Side-chain swaps in a minibinder against a bacterial DUF5659 domain-containing protein

Our target is a bacterial DUF5659 domain-containing protein: MTTEYSTKDLGEAGALIVKKQKLIRMDWEGKICWFVFENKEECEKLSSDFFFGELQVNAREFYEAMTHLKHKIFSYERTE

Our starting minibinder is: SDAELEALMNAPGGYPLRFMVNVLQQAADEGMDEETLADLFDFFAEYYLADPANEKYYRALRERYEEIIAEMQ

The two are predicted to dock like this:
């Protein structure tokens, strides 16, 4: 049993960050970035809310989270 | 149509169209500028455009986005 939650969906990862979930690492599978979060049970609940369109996030915080994640991906590609 | 949009939001592969539309609408309501809304839309659109099967979700997203932008005028 794993305590970590992984997603390659940048939008979902941004939403999880806005909902204060802890991003603990990024795992790369070729060009695919997996965002790994702590606390699998809570992330799975938030992911379900996201999938069914019931998750609410502050739009500015979400935009900022998305921008930061894109910069992290860009920084990795630049050093590789 | 409203009924067609709601059906798409509830269909498999409509994930997460409702979330995307809600974020765009909230951004407009809070007075974020059109350039920022365009960035959000482009990001969401890229999500759907990776797979031709998502064409209908992309069109629904774009239609709603254009309506939101028009209402900001």
């Amino acid at each position: 049993m794993t305590t970590e939650y992984s997603t390659k969906d940048l939008g979902e990862a941004g939403a999880l960050i806005v909902k204060k979930q802890k991003l603990i690492r990024m795992d790369w599978e070729g060009k695919i970035c997996w965002f790994v979060f702590e606390n699998k049970e809570e992330c799975e609940k938030l992911s379900s809310d996201f999938f069914f369109g019931e998750l609410q996030v502050n739009a500015r915080e979400f935009y900022e989270a998305m921008t930061h994640l894109k910069h992290k991906i860009f920084s990795y590609e630049r050093t590789e | 149509s409203d009924a067609e949009l709601e059906a798409l939001m509830n269909a498999p592969g409509g994930y997460p169209l409702r979330f995307m539309v809600n974020v765009l609408q909230q951004a407009a309501d809070e007075g974020m500028d059109e350039e920022t809304l365009a960035d959000l839309f482009d990001f969401f659109a890229e999500y759907y455009l990776a797979d031709p099967a998502n064409e209908k979700y992309y069109r629904a997203l774009r239609e709603r986005y254009e309506e939101i932008i028009a209402e900001m005028q």

Every structure and every effect on binding here comes from computation, not measurement.

1. The p.Tyr15His + p.Thr36Ile variant is compared with the start, and its predicted binding is judged better. In binder helix 2, Tyr15 rests against target Phe50, whereas histidine only grazes target Phe51. In helix 3, isoleucine keeps threonine's contact with target Tyr63, and elsewhere binder Phe19 picks up target Leu55. A greasier neighbor may suit the Tyr63 ring, but we cannot separate the swaps. Both enter our working design, the best one so far.

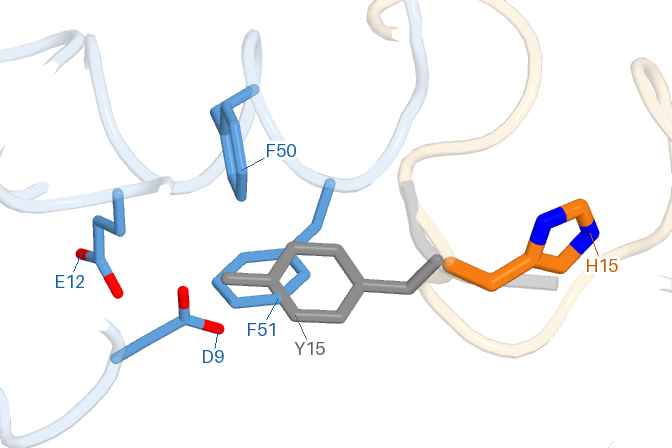
Here is p.Tyr15His, with the old side chain gray, the new one orange, and target Asp9, Glu12, Phe50 and Phe51 blue. Throughout, dashed lines are the polar contacts of just the one model drawn; a bond that most other predictions lack is treated as absent in the text.

2. Once p.His15Tyr + p.Pro16Leu + p.Asn54Leu is made, the binder is expected to grip more tightly than the working design. The restored Tyr15 now lies against target Phe52. Leu16 meets target Phe50 and Phe51 as proline does, perhaps offering those rings more hydrophobic surface. Binder loop position 54 has no lasting contact either way, while binder Tyr47 gains packing and a hydrogen bond with target Asp9. The swaps share the credit, and we keep all three.

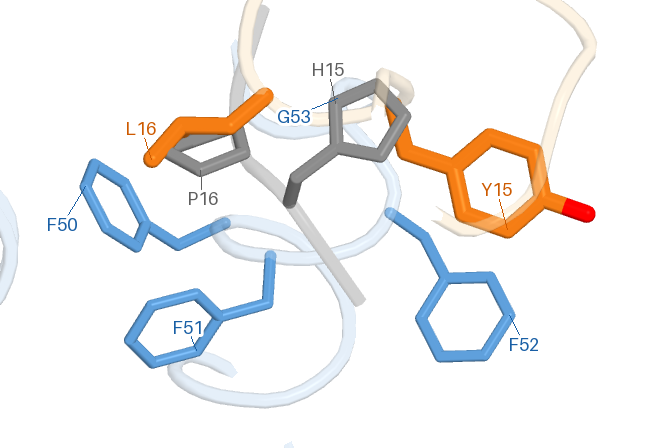
We see p.Pro16Leu and p.His15Tyr beside target Phe50, Phe51, Phe52 and Gly53.

3. For p.Ala11Thr, the predicted change in binding is an increase. This binder loop position gains a branched side chain with a hydroxyl, but neither residue touches the target consistently, so the contacts do not explain the gain. Thr11 joins the working design.

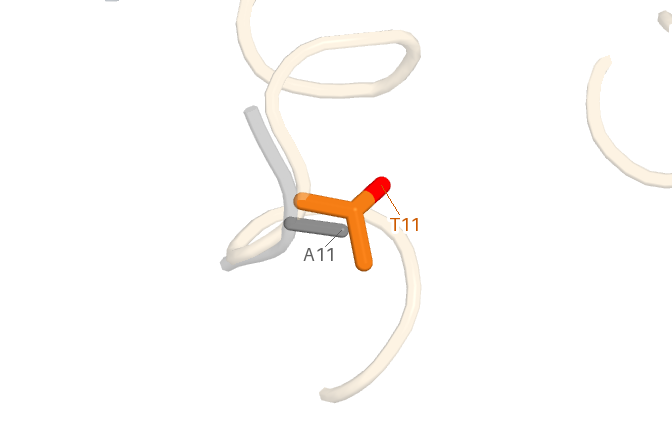
This is p.Ala11Thr, with no target residue near enough to draw.

4. Consider p.Tyr15Gln + p.Tyr47Arg, which leaves predicted binding about where it is. Gln15 still leans on target Phe52. In binder helix 3, Tyr47 packs against target Asp9 and hydrogen-bonds to it and to the target's Gly11 backbone; arginine replaces all this with a salt bridge to Asp9. The charge pair may compensate, or the swaps may offset each other. We keep neither.

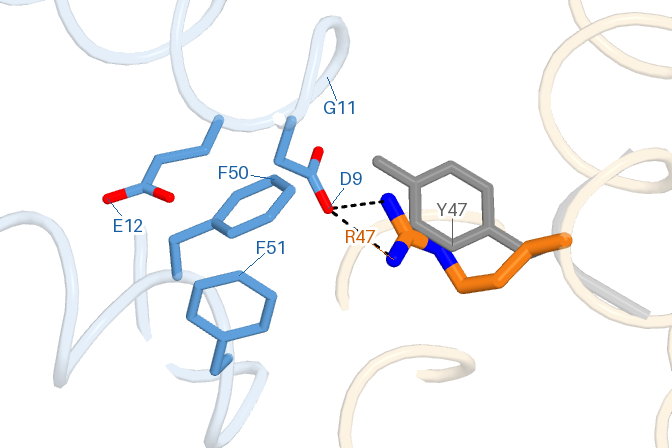
Here p.Tyr47Arg appears with target Asp9, Gly11, Glu12, Phe50 and Phe51.

5. If p.Phe43Asn goes ahead, the working design is predicted to be roughly matched. Phe43, in binder helix 3, covers target Leu10, Gly11 and Met66. The smaller asparagine retains Met66 and hydrogen-bonds to target Lys70, which plausibly makes up for the lost packing. Phe43 stays.

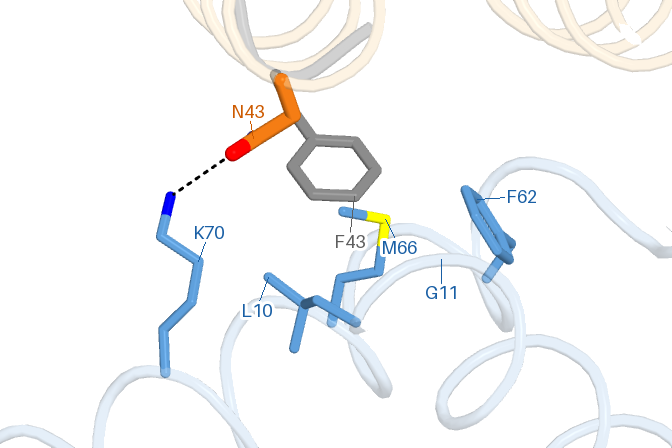
Around p.Phe43Asn are target Leu10, Gly11, Phe62, Met66 and Lys70.

6. Honestly, the p.Phe19Met + p.Val23His variant looks like a large step backward in predicted binding. In the working design's helix 2, Phe19 nestles among target Phe50, Val57 and Phe62, and Val23 sits on target Ala59. The variant cannot be placed reliably on the target, so we have no new contacts to read. Losing a phenyl ring and adding a polar one may disrupt this hydrophobic patch. We drop both swaps.

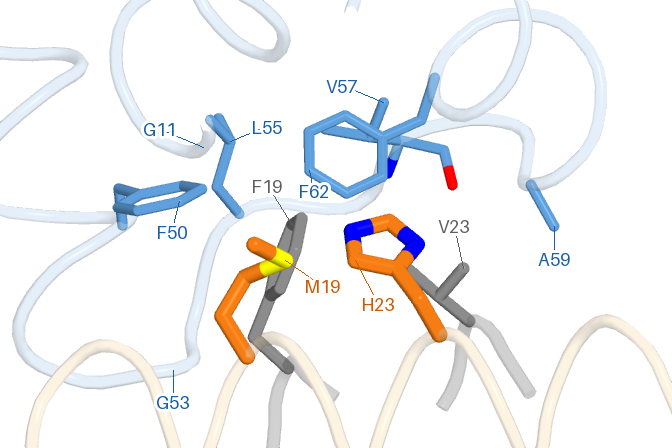
We see p.Phe19Met and p.Val23His with target residues including Phe50, Val57, Ala59 and Phe62.

7. The p.Tyr15Leu + p.Phe19Ile variant is weighed against the working design, and its computed binding comes out worse. Leu15 preserves the contact with target Phe52. Ile19 keeps target Phe50 but exchanges Val57 and Phe62 for Gly53 and Leu55, and binder Met32 loses target Ala59. The shorter, branched isoleucine may not reach where the ring does, although the swap at 15 could contribute. Neither is retained.

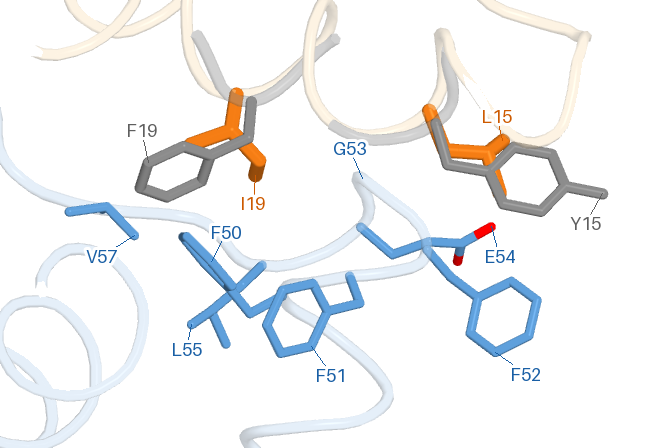
Here p.Phe19Ile and p.Tyr15Leu appear with the target stretch from Phe50 to Leu55, plus Val57.

8. With p.Arg18His made, the binder is expected to hold on about as tightly as the working design. Either residue at this helix 2 position lies against target Gly53, suggesting that the contact needs neither arginine's length nor its full charge. We stay with Arg18.

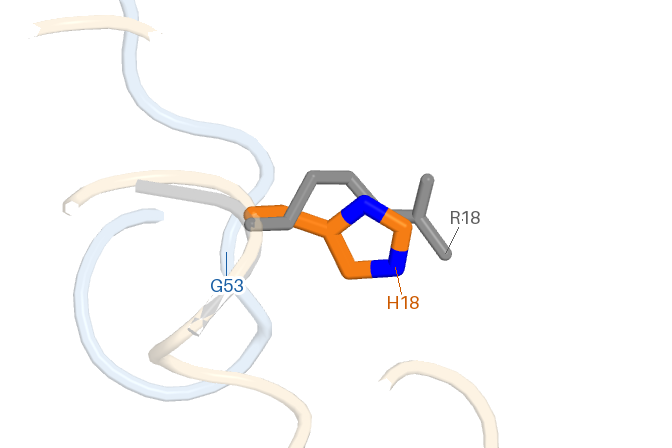
This is p.Arg18His next to target Gly53.

9. For p.Val23Met, the predicted change in binding is a decrease. Valine touches just target Ala59, while the longer methionine also reaches target Val57 and Phe62. So more contact need not mean a better fit: the extra length may crowd a spot where binder helix 2 comes close to the target. Val23 remains.

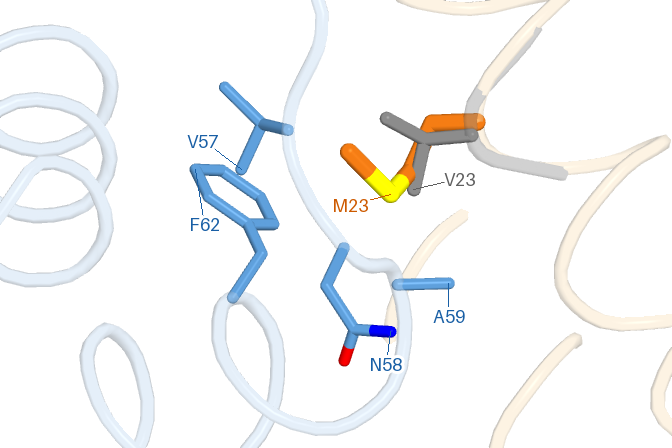
Around p.Val23Met are target Val57, Asn58, Ala59 and Phe62.

10. Consider p.Leu16Phe + p.Glu30Asp + p.Asp39Glu, which worsens modelled binding. Phe16 stays on target Phe50 and adds a backbone-to-backbone hydrogen bond with target Phe51. Shortening Glu30 in binder helix 2 removes a glancing contact with target Asn58. In helix 3, Glu39 packs against and hydrogen-bonds to target Tyr63, just as aspartate does. These modest differences do not clearly explain the loss, and we set all three swaps aside.

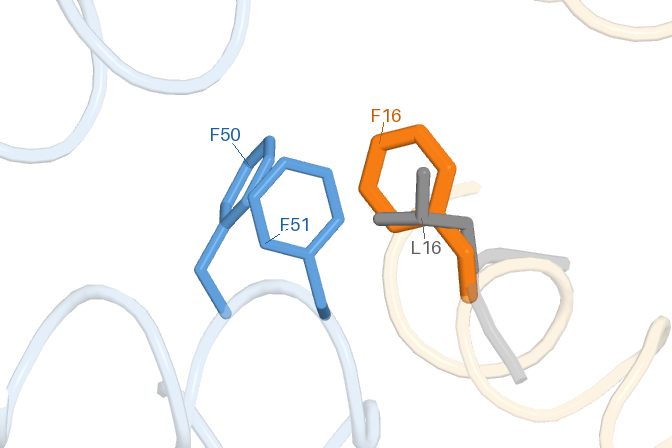
We see p.Leu16Phe beside target Phe50 and Phe51.

11. If p.Arg18Ala + p.Phe43Gln goes ahead, the working design is predicted to be by far the better binder. Ala18 hardly reaches target Gly53. Gln43 holds target Met66 but gives up Leu10 and Gly11, without the bond to target Lys70 that asparagine makes. Each position tolerates a different swap alone, so the trouble here may be packing lost with nothing in return. We adopt neither swap.

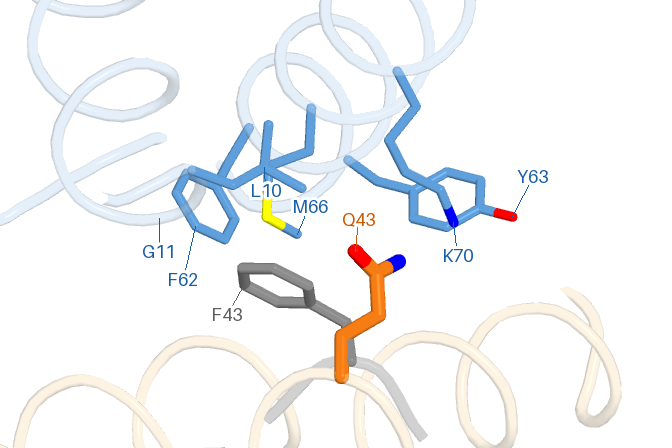
Here p.Phe43Gln appears with target Leu10, Gly11, Phe62, Tyr63, Met66 and Lys70.

12. Frankly, the p.Leu16Phe + p.Gln26Lys + p.Phe44Tyr variant looks like a major setback for predicted binding. Gln26, in binder helix 2, hydrogen-bonds to the target backbone at Val57 and Ala59 and packs against Asn58 and Ala59. Lysine keeps only the Val57 bond and adds one to target Gln56. In helix 3, Tyr44 loses phenylalanine's contact with target Phe62, perhaps because its hydroxyl suits that nonpolar spot poorly. Phe16 still meets target Phe50. Meanwhile, binder Tyr15 moves from target Phe52 to Phe50 and Phe51, and binder Phe43 from target Leu10 and Gly11 to Tyr63. We cannot blame a single swap for this rearrangement, and none goes forward.

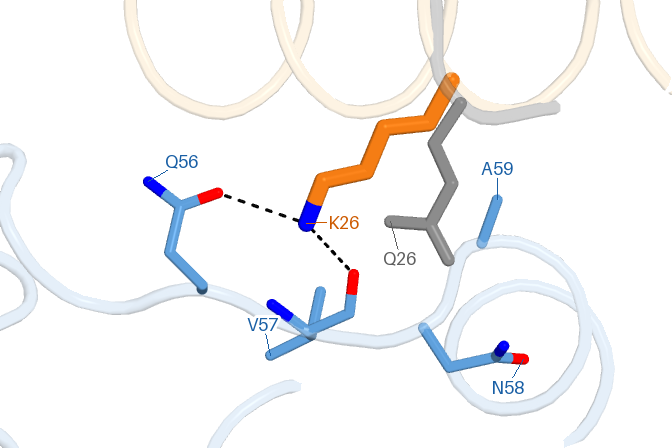
This is p.Gln26Lys alongside target Gln56, Val57, Asn58 and Ala59.

13. The p.Phe43Met variant is set against the working design, and its predicted binding is judged about equivalent. Methionine keeps target Met66 and trades Leu10 and Gly11 for Tyr63 and Lys70. As with asparagine, new contacts seem to balance those lost. The working design is unchanged.

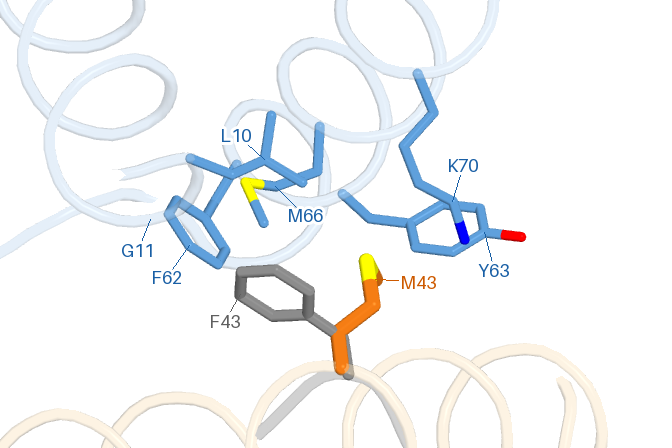
Around p.Phe43Met are target Leu10, Gly11, Phe62, Tyr63, Met66 and Lys70.

14. Once p.Leu16Tyr + p.Gln26His + p.Ile36Tyr is made, the binder is expected to grip far more loosely. Tyr16 keeps target Phe50 and hydrogen-bonds to target Asp9, while binder Tyr47 loses its hold on that aspartate, so the tyrosines may compete. His26 retains target Asn58 and the Ala59 backbone bond but lacks the bond to Val57, perhaps because a rigid ring cannot bridge as an amide does. Tyr36 stays on target Tyr63. Binder Phe43 leaves target Gly11 and reaches Lys70, which also forms a salt bridge with binder Glu46. Those additions apparently fall short, and we discard the set.

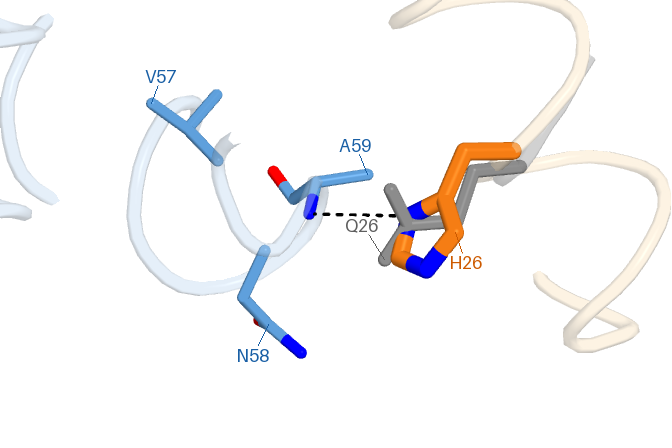
We see p.Gln26His beside target Val57, Asn58 and Ala59.

15. For p.Val23Tyr, the predicted change in binding is a large decrease. Beyond valine's contact with target Ala59, tyrosine reaches Val57 and Phe62 and hydrogen-bonds to the target backbone at Ala59 and Tyr63. Binder Met32 also gains target Tyr63. However, binder Gln26 loses target Asn58 and its Ala59 backbone bond, and binder Leu40 loses target Phe62. The ring probably displaces its neighbors, consistent with the crowding we suspect for methionine. We keep valine.

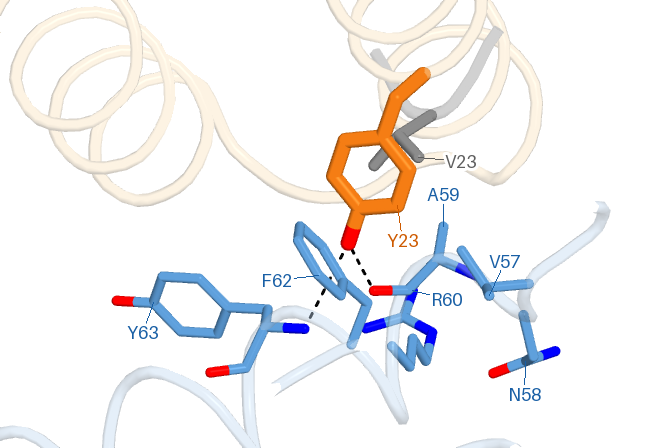
Here p.Val23Tyr appears with target Val57, Asn58, Ala59, Arg60, Phe62 and Tyr63.

16. Consider p.Phe43Glu + p.Phe44Ser, which greatly weakens predicted binding. Glu43 abandons target Leu10, Gly11 and Met66 for packing and a salt bridge with Lys70, and little Ser44 no longer reaches target Phe62. Binder Tyr15 also shifts from target Phe52 to Phe51. A charge pair seemingly cannot repay stripping both rings from helix 3, and neither swap is kept.

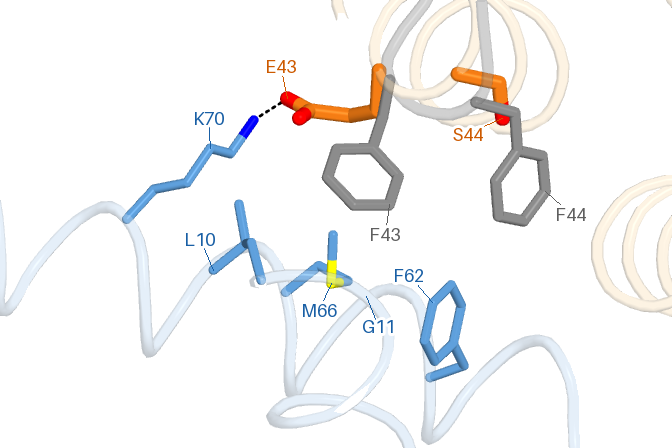
Around p.Phe43Glu and p.Phe44Ser are target Leu10, Gly11, Phe62, Met66 and Lys70.

Our best design overall is therefore variant 3, which differs from the start by p.Ala11Thr + p.Pro16Leu + p.Thr36Ile + p.Asn54Leu. Its interface is confidently modelled, and it is predicted to bind far better than the start.

Its sequence is: SDAELEALMNTPGGYLLRFMVNVLQQAADEGMDEEILADLFDFFAEYYLADPALEKYYRALRERYEEIIAEMQ

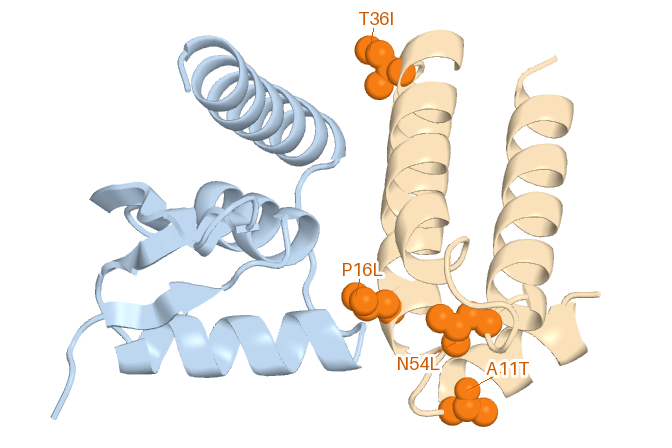
The whole final complex has the target in pale blue, the binder in pale orange, and side chains that differ from the start as orange spheres.

So what does this target want? The predictions favor a largely hydrophobic face built from two binder helices. On helix 2, they favor aromatic Phe19 against target Phe50, Val57 and Phe62, compact Val23 on target Ala59, and the Gln26 amide bridging the target backbone. Binder Tyr15 and Leu16 cover target Phe52 and Phe50. On helix 3, nonpolar Ile36, Leu40 and Phe44 cover the target's Phe62 and Tyr63 patch, while Asp39 and Tyr47 hydrogen-bond to target Tyr63 and Asp9, respectively. Of these preferences, only Val23 rests on isolated swaps; the others come from combined swaps or contacts alone. Binder Thr11 is also favored, for no evident structural reason.

The predictions leave room for histidine at binder position 18, and for asparagine or methionine at 43. They argue against enlarging Val23, even when that adds contacts, and against combinations that remove the Phe19 ring, break the Gln26 bridge or put a more polar residue in place of Phe44.